# An antibody Fv against a DUF5615 domain-containing protein

The starting design is an antibody Fv that sits across a helix, a strand and neighbouring loops of a DUF5615 domain-containing protein from Bacteroidota. Nothing here is measured: the structures are predictions, and every judgment of binding is inferred from them.

Target sequence: MIALLFDENIHNGIIRAIRLRNPEIDILRVQDTLLKGKPDEAVLEYALQNRRVLITHDLNSIPPLLTHMHSQGKEHHGVVFVPTSLPIGQVIDDLILFAITGEPEDLKNQALYLPL

Starting design: VH: QVQLQESGPGLVKPSETLSLTCTVSGGSVSSISYKWGWIRQPPGKGLEWIGSIIGTKLTKYNPSLKSRVTISVDTSKNQFSLKMNSMTAADTAVYYCAREDPLPDPETGGPPHMAFLYWGQGTLVTVSS VL: QSALTQPPSVSGAPGQRVAISCTGSSANIGEDSDFHWYQQLPRTAPKLLIYGNSNRASGVPDRFSGSQSGTSASLVITGLQPEDEADYFCQSYDFRNYSRVFGTGTKVTVL

This is the structural model for those sequences.
């Protein structure tokens, strides 16, 4: 089962729905950590140290950052990119499926783009 | 270079189960960055996505086929497979395996685009009535 | 019915321009969706031609170009050549059925 770290811009309704349907999924929000307001690189470093996959809407700035980190030999624990155009019900279903069926290291240094 | 090759029977009797295998070389079937798909094409007709597997366990299916389709991975053989139950004459088609890749947008540097970059050669499956 | 409709055929003489439309059903195809195009030569597998509306896949000549507007897309071939005679399929995502969807296909004939 994969532990999730939700970026600040992810709609709280998604998080509430996942918690209601699957309370066993380990969910943390960036805004509930010392990372509140911190740059994306600091968020990714925290996610690596805590073995969490970052869930984000930031399809424009995070992919180049991952490429830059890779060129420096820096690691991350994986990122799931959620387009804002996806219906909220599909996002919830895909994230639950991902978290329940995956193993903690499955997405290390990789990216996954929704829809599944 | 990644290569995909379909294998399986070319003839299936009505009501029986189709079983196809895609052998992957030049890459790992367990890589979660890619989506491993099955797509079919009835003779002289268009393309239909059947379903995909991400990693070894994450499966998504075309809703019109979901009740009779299973896609699975065998990591030891670097293969992924299609099972389709209750075959009928309407299921006669060329079956392709394909990999959906995150492709860069060189103009914007923005989000990658997911498209089917690598395809197997296809295998014809005829359902004999 | 397919969510992506293409003309069954188009034709042109060598050196001419042909355009292939891919019309998305607004019930199924989102505004500003990604469209991809595949070329299928006779008795071969489809080959990725254009991805993300307008980006050419590796090795694809610059006479192929793609565009998107609303829920629809277009593939243009300029300087038409005999080897361009093939079937062409668009592909996008159906947000209603949570499914990859291919267009109905267009046969290009070089006269």
């Amino acid at each position: 089962m994969i532990a999730l770290l939700f970026d600040e811009n992810i709609h709280n309704g998604i998080i509430r729905a996942i918690r209601l349907r699957n309370p066993e999924i380990d969910i943390l929000r960036v805004q509930d950590t010392l990372l509140k307001g911190k740059p994306d690189e600091a968020v990714l470093e925290y996610a690596l140290q805590n073995r969490r996959v970052l869930i984000t809407h930031d399809l424009n700035s995070i992919p180049p950052l991952l490429t830059h980190m890779h060129s420096q030999g820096k690691e991350h624990h994986g990122v799931v990119f959620v387009p804002t155009s996806l219906p909220i019900g599909q996002v919830i279903d895909d994230l639950i499926l991902f978290a329940i069926t995956g193993e903690p290291e499955d997405l290390k240094n990789q990216a996954l783009y929704l829809p599944l | 270079q990644v290569q995909l090759q379909e294998s399986g029977p070319g003839l299936v009797k009505p009501s029986e189960t189709l079983s196809l295998t895609c052998t992957v070389s030049g890459g790992s079937v367990s890589s979660i960055s890619y989506k491993w798909g099955w797509i079919r094409q009835p003779p002289g007709k268009g393309l239909e996505w059947i379903g995909s597997i991400i990693g070894t366990k994450l499966t998504k299916y075309n809703p019109s086929l979901k009740s009779r389709v299973t896609i699975s991975v065998d990591t030891s053989k670097n293969q992924f497979s299609l099972k389709m139950n209750s075959m009928t004459a309407a299921d006669t088609a060329v079956y392709y395996c394909a990999r959906e890749d995150p492709l860069p947008d060189p103009e914007t540097g923005g989000p990658p685009h997911m498209a089917f970059l690598y395809w197997g050669q296809g295998t014809l499956v005829t359902v004999s009535s | 019915q397919s969510a992506l409709t293409q003309p069954p055929s188009v034709s042109g003489a060598p050196g001419q321009r042909v355009a292939i439309s891919c019309t998305g059903s607004s019930a199924n195809i989102g505004e500003d969706s990604d469209f991809h195009w595949y070329q299928q030569l006779p008795r071969t597998a489809p080959k990725l031609l254009i991805y993300g509306n307008s980006n050419r896949a590796s090795g694809v000549p610059d006479r192929f170009s793609g565009s998107q507007s609303g829920t629809s897309a277009s593939l243009v071939i300029t300087g038409l050549q005999p080897e361009d005679e093939a079937d062409y399929f668009c592909q996008s995502y159906d947000f209603r059925n949570y499914s990859r969807v291919f267009g109905t296909g267009t046969k290009v004939t070089v006269l």

Numbering runs sequentially along each chain rather than following an antibody scheme. Binder residues are marked VH or VL, and unmarked residues belong to the target.

VH I32 lies against D106, L107 and Q110, while VH K35 hydrogen-bonds to the backbone of Y113 and P115. VH L58 covers L97, F98 and T101, and VH K57 and VH K60 form salt bridges with E103 and D94, respectively. VH CDR3 reaches L59, N60 and Y113. VL Y93 and VL Y98 meet Q90, and VL R100 bonds to the backbone of L116.

Each variant is built on and compared with the incumbent, the best design so far. Substitutions come in groups, so explanations are inferences.

## The Q110 loop and VL CDR3

What happens when VH I32F, P104F, G110N and H113P enter the starting design?

Predicted affinity increases, and this variant becomes the incumbent. VH F32 keeps the contacts with D106 and L107 and adds a backbone hydrogen bond to Q110. VH F104 brings an aromatic ring against Y113, where proline had no steady contact. Either gain could help, while the other substitutions contribute little directly.

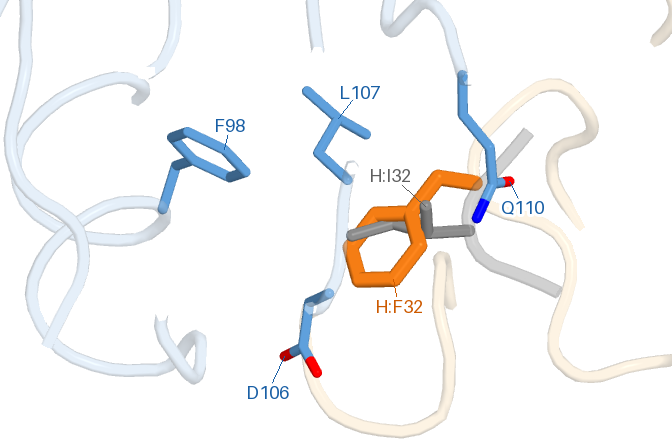
VH I32F is shown near target F98, D106, L107 and Q110, with the old side chain gray, the new one orange and target residues blue. Dashes in these pictures mark polar contacts in a single prediction; the text counts only contacts that most of the models share.

How does VH M114G fare together with VL S33T and F95L?

It scores above the incumbent, and all three substitutions carry forward. Glycine gives up the methionine's contact with Y113, VL L95 rests on P87 as phenylalanine did, and VL position 33 stays clear of the target. These contacts do not explain the gain.

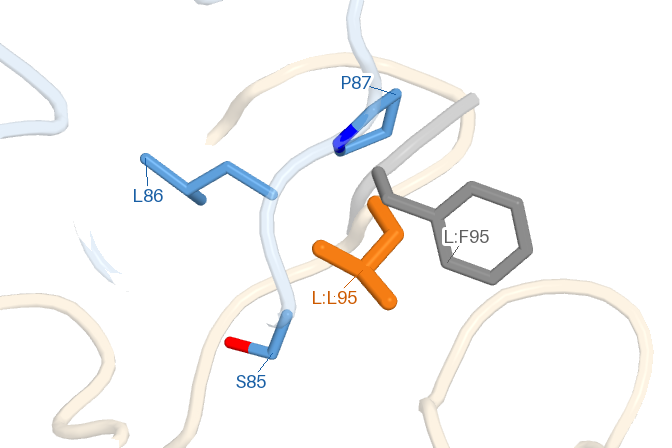
VL F95L is shown beside target S85, L86 and P87.

What follows from VH S33G with VL Y98R and R100M?

Predicted affinity decreases, so the incumbent stays. VL R98 forms a salt bridge with D93 but leaves P87, and VL M100 cannot replace arginine's hydrogen bond to the L116 backbone. The pose shifts, and VH G33 takes over the backbone bond to Q110 from VH F32. The new charge pair apparently fails to offset the losses.

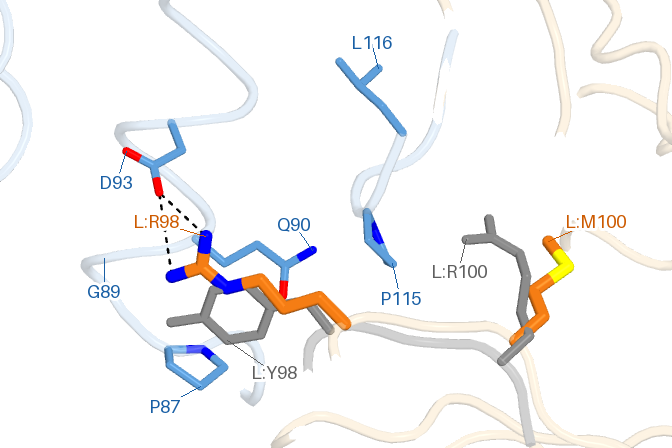
VL Y98R and R100M appear with target P87, Q90, D93 and L116.

## VH CDR1 and the L97–F98 patch

Where do VH S30T, S31G and F32I leave the design?

The variant scores far below the incumbent. Isoleucine at VH 32 still meets D106 and L107, but loses the backbone bond to Q110 and the contact with F98 that phenylalanine makes in the incumbent. VH G31 also gives up serine's hydrogen bond to Q110, and VH position 30 makes no steady contact. Poorer backbone pairing at Q110 may be responsible.

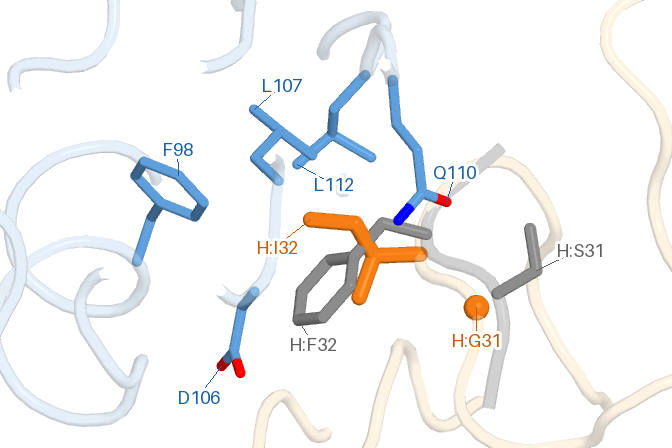
VH F32I and S31G are drawn near target F98, D106, L107 and Q110.

What do VH I54T, L58N and G109L do?

Predicted affinity decreases sharply, and the variant cannot be placed reliably on the target. In the incumbent, VH I54 touches L116, VH L58 covers L97, F98 and T101, and VH G109 only grazes L59 and N60. Polar replacements may suit the largely hydrophobic patch poorly, though there are no trustworthy new contacts to check.

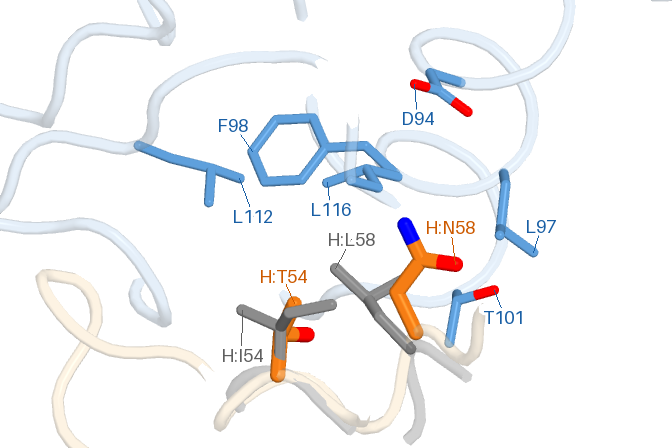
VH L58N and I54T are overlaid on the earlier pose, near target L97, F98, T101 and L116.

How does VH F32I do alongside VH N110Q and VL L95T?

This combination scores far below the incumbent. VH I32 again lacks the F98 contact and the Q110 backbone bond. VH Q110 touches L59 in place of asparagine's hydrogen bonds to T84, while VL T95 stays on P87. The repeated drop casts suspicion on isoleucine at VH 32 without isolating it.

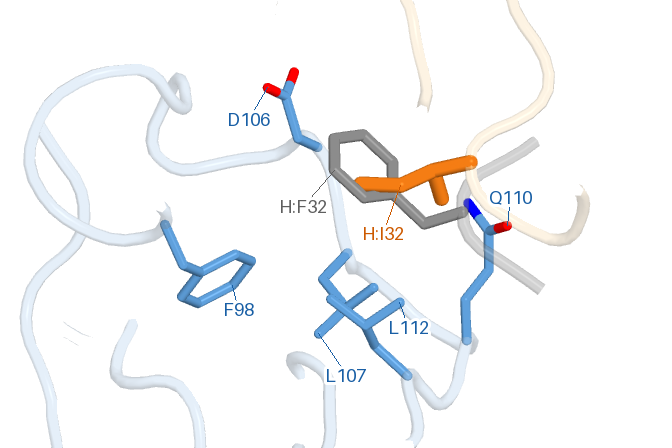
VH F32I appears with target F98, D106, L107, Q110 and L112.

What is the effect of VH K35I, L58I and P112M?

Predicted affinity decreases steeply. VH I35 still touches L116, but has no amino group to bond with the backbone of Y113 and P115. VL Y93 also loses its hold on Q90. Since VH I58 keeps leucine's partners and VH M112 merely brushes P83, the missing hydrogen bonds are a plausible cause.

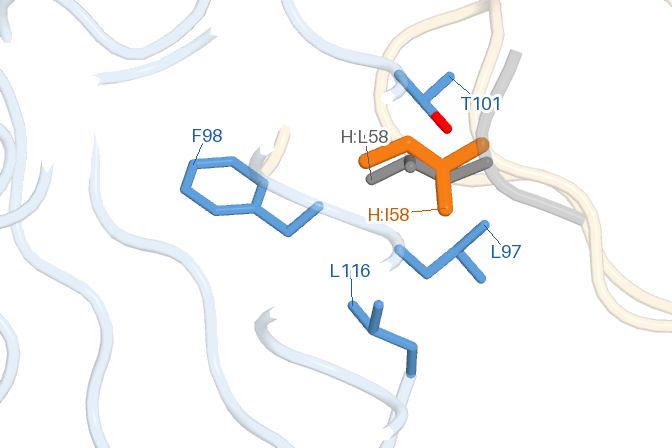
VH L58I is shown against target L97, F98 and T101.

What about VH F32G, P106S and P111H?

The variant scores about level with the incumbent, which stays. VH G32 loses the ring's contacts with F98, D106 and L107 yet keeps the backbone bond to Q110. VH S33 gains a bond to the A111 backbone, VH H111 settles against L59, and VH S106 remains peripheral. Backbone pairing may matter more at VH 32 than bulk, although the new contacts could be compensating.

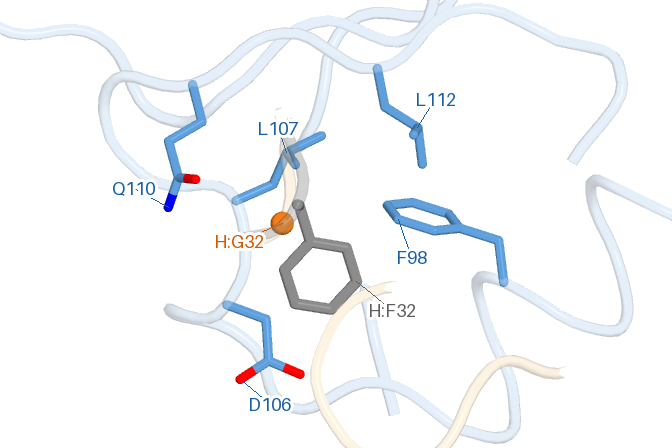
VH F32G is drawn near target F98, D106, L107 and Q110.

## VH CDR3 and the Q90 helix

How does the design respond to VH N110Y with VL F35V and S99A?

Predicted affinity is essentially unchanged, and the incumbent remains. VH Y110 trades asparagine's hydrogen bonds to T84 for contacts with L59, P83 and Y113. Neither VL position engages the target steadily. This edge seems to accept either a small polar group or an aromatic ring.

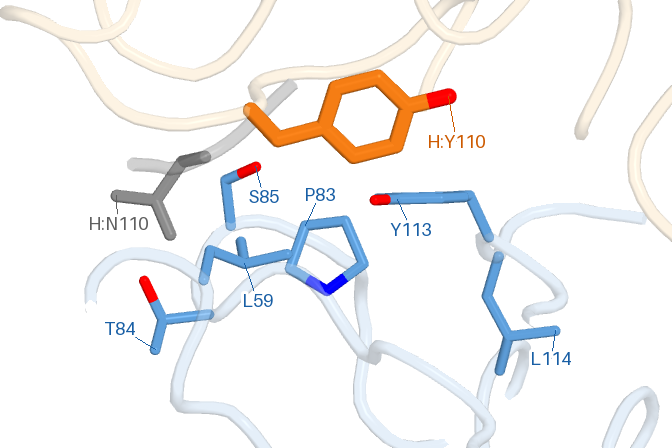
VH N110Y is shown among target L59, P83, T84 and Y113.

What comes of VH P112F and P113M with VL Y98P?

The result scores far below the incumbent, and the pose shifts. Both VH prolines had lightly touched P115; now VH M113 reaches Y113 and VH F112 finds no steady partner. VL P98 leaves P87 for P115 while staying on Q90. Hydrogen bonds from VH K35 to Y113 and from VL Y93 to Q90 disappear, suggesting that changing these prolines disturbs the neighbouring contacts.

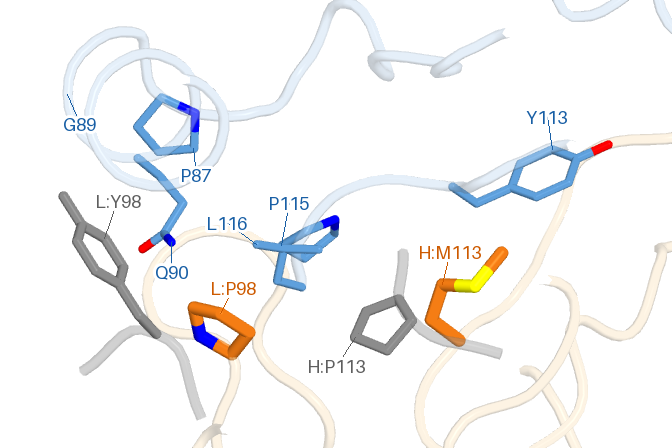
VL Y98P and VH P113M appear with target P87, Q90, Y113 and P115.

How do VH S31Q and P111L fare with VL Y98E?

Predicted affinity decreases. VL E98 keeps Q90 but loses P87, and may be poorly suited to a helix bearing acidic D93. VH Q31 lacks serine's hydrogen bond to Q110, VH L111 loses proline's light contacts, and the salt bridge from VH K57 to E103 disappears. No single loss can be blamed.

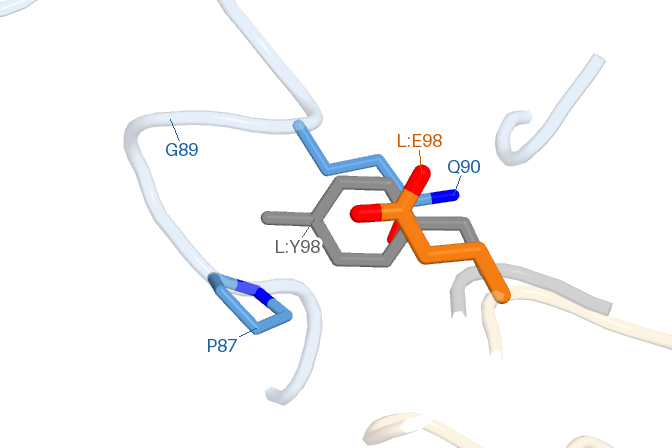
VL Y98E is drawn beside target P87, G89 and Q90.

What happens with VH F32V, L58P and P111V plus VL Y98R?

The variant shifts its pose and scores far below the incumbent. VH V32, branched near the backbone like isoleucine, loses F98 and the Q110 bond. VH P58 retains only L97, and VH V111 has no steady contact. VL R98 again exchanges P87 for a salt bridge with D93. Fresh VH CDR3 contacts with L112, L66 and H70 apparently cannot compensate.

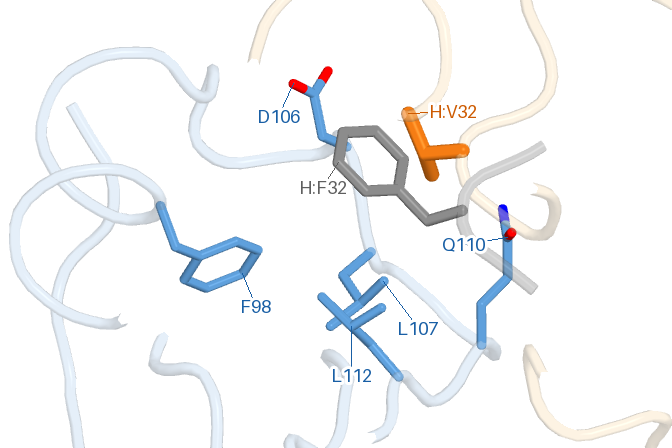
VH F32V is shown near target F98, D106, L107 and Q110.

## The target's strand and L116

What do VH S31G, I54V and P102V produce?

Predicted affinity increases, making this variant the incumbent. The smaller VH V54 moves from L116 to L112, which VH F32 now also touches, while VH L58 picks up L116. VH K57 switches its salt bridge from E103 to D106, and VH V102 keeps proline's contact with Y113. A better hydrophobic fit may explain the gain, which comes despite VH G31 losing serine's bond to Q110.

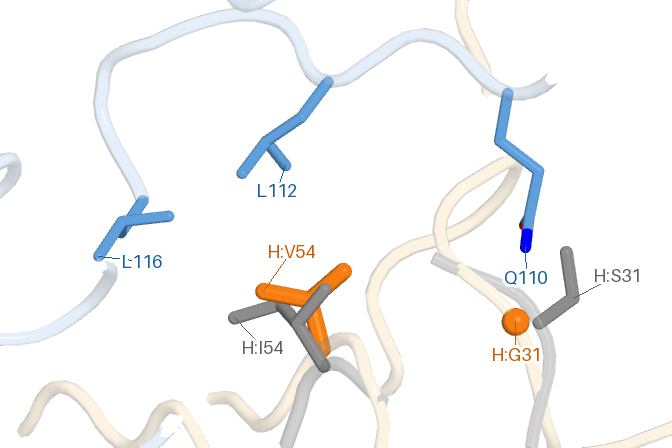
VH I54V and S31G appear with target Q110, L112 and L116.

How does the variant with VH G31Y, K35F and T108W compare?

It scores below the incumbent. VH Y31 leans on Q110 and VH F35 lies against L112 and L116, while VH W108, like threonine, only skims N60. However, phenylalanine cannot make lysine's bonds to the Y113 and P115 backbone, and VH K57 loses D106. Added nonpolar contact seems a poor exchange for these polar links.

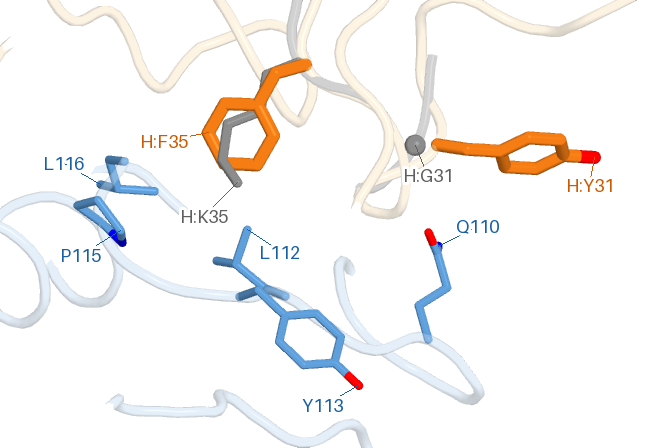
VH K35F and G31Y are drawn with target Q110, L112, Y113, P115 and L116.

What results from VH K57F and L58Y with VL L95G?

There is a large decrease in predicted affinity. VH F57 gives up the D106 salt bridge and scarcely reaches T101. VH Y58 holds L97 and L116 but loses F98, VL G95 nearly lets go of P87, and VH V54 loses L112. The cost may be spread across these sites.

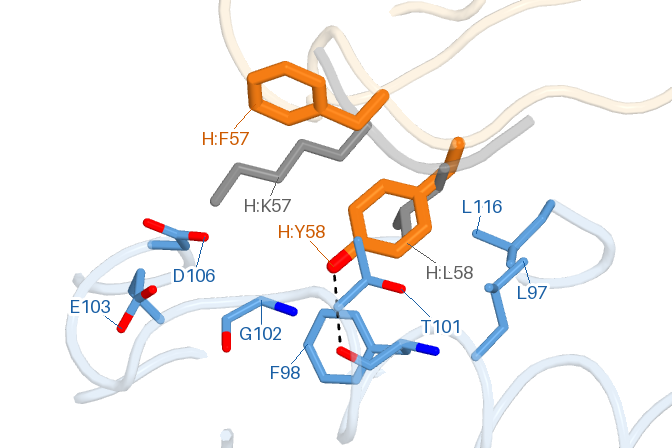
VH L58Y and K57F are shown near target L97, F98, T101, D106 and L116.

How does VH L58Y do when combined with VH N110A and VL Y98N?

The combination scores below the incumbent. Here VH Y58 keeps leucine's partners, adds T101, and hydrogen-bonds to the backbone of F98 and G102. VL N98 bonds to Q90 but no longer covers P87 and G89, and VH position 110 is marginal before and after. Losing the VL ring may be the cost, though extra contacts do not establish that VH Y58 helps.

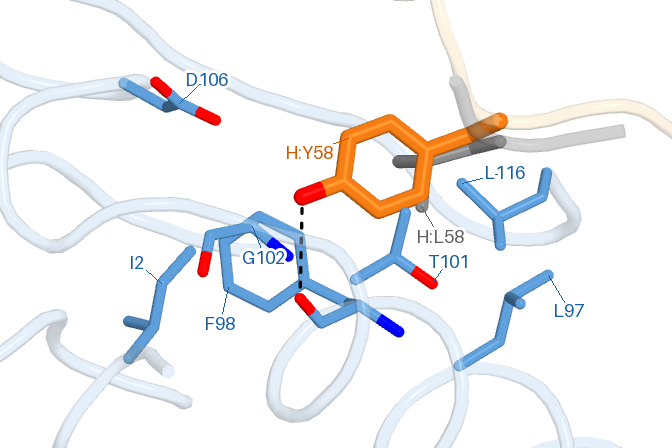
VH L58Y appears among target L97, F98, T101, G102 and L116.

What is the outcome of VH K35S and V54L with VL Y93K?

Predicted affinity decreases greatly as the pose shifts. VH S35 loses all of lysine's contacts, probably because it is too short. VL K93 bonds to the P115 backbone but abandons Q90. VH L54 stays on L112, yet VH F32 loses its Q110 bond and VH K57 its salt bridge, so the disruption extends beyond the substituted positions.

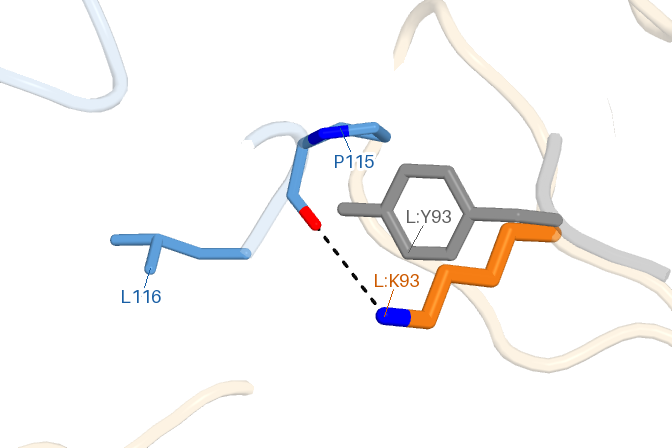
VL Y93K is shown near target P115 and L116, with the old binder overlaid on the new pose.

## The whole interface

The best design is the variant that introduces VH S31G, I54V and P102V. It also inherits VH I32F, P104F, G110N, H113P and M114G, along with VL S33T and F95L. It scores far above the start, and its interface is predicted with confidence.

Final design: VH: QVQLQESGPGLVKPSETLSLTCTVSGGSVSGFSYKWGWIRQPPGKGLEWIGSIVGTKLTKYNPSLKSRVTISVDTSKNQFSLKMNSMTAADTAVYYCAREDVLFDPETGNPPPGAFLYWGQGTLVTVSS VL: QSALTQPPSVSGAPGQRVAISCTGSSANIGEDTDFHWYQQLPRTAPKLLIYGNSNRASGVPDRFSGSQSGTSASLVITGLQPEDEADYFCQSYDLRNYSRVFGTGTKVTVL

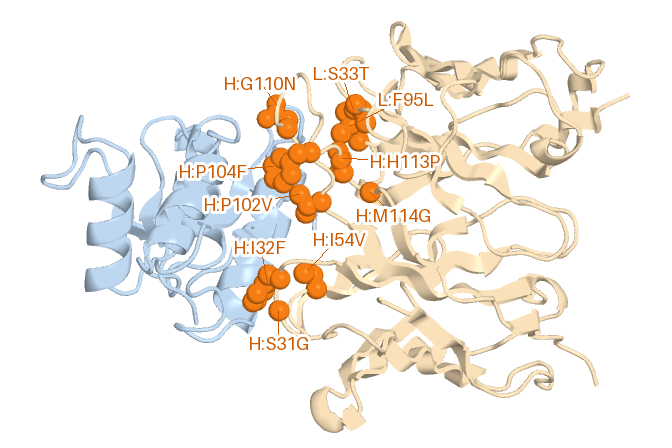
The final complex shows the target in pale blue, the binder in pale orange and side chains that differ from the start as orange spheres.

The predictions favor hydrogen bonds to the target's backbone around its strand. Lysine at VH 35 serves Y113 and P115, and arginine at VL 100 serves L116. At VH 32, phenylalanine accompanies the backbone bond to Q110 and glycine can preserve it, whereas isoleucine and valine do not.

They also favor hydrophobic side chains beside those bonds: valine at VH 54 against L112, leucine at VH 58 over L97, F98 and L116, and valine and phenylalanine at VH 102 and VH 104 against Y113. Lysines at VH 57 and VH 60 complement acidic D106 and D94. Around P87 and Q90, the preferred residues are leucine at VL 95 and tyrosines at VL 93 and VL 98, whose rings provide broad contact.

The predictions argue against replacing VH K35 or VL Y98, putting isoleucine or valine at VH 32, or making VH 54 and VH 58 polar together. VH 110 appears more permissive. Because no substitution is tested alone, the patterns that recur across variants are the firmest guide.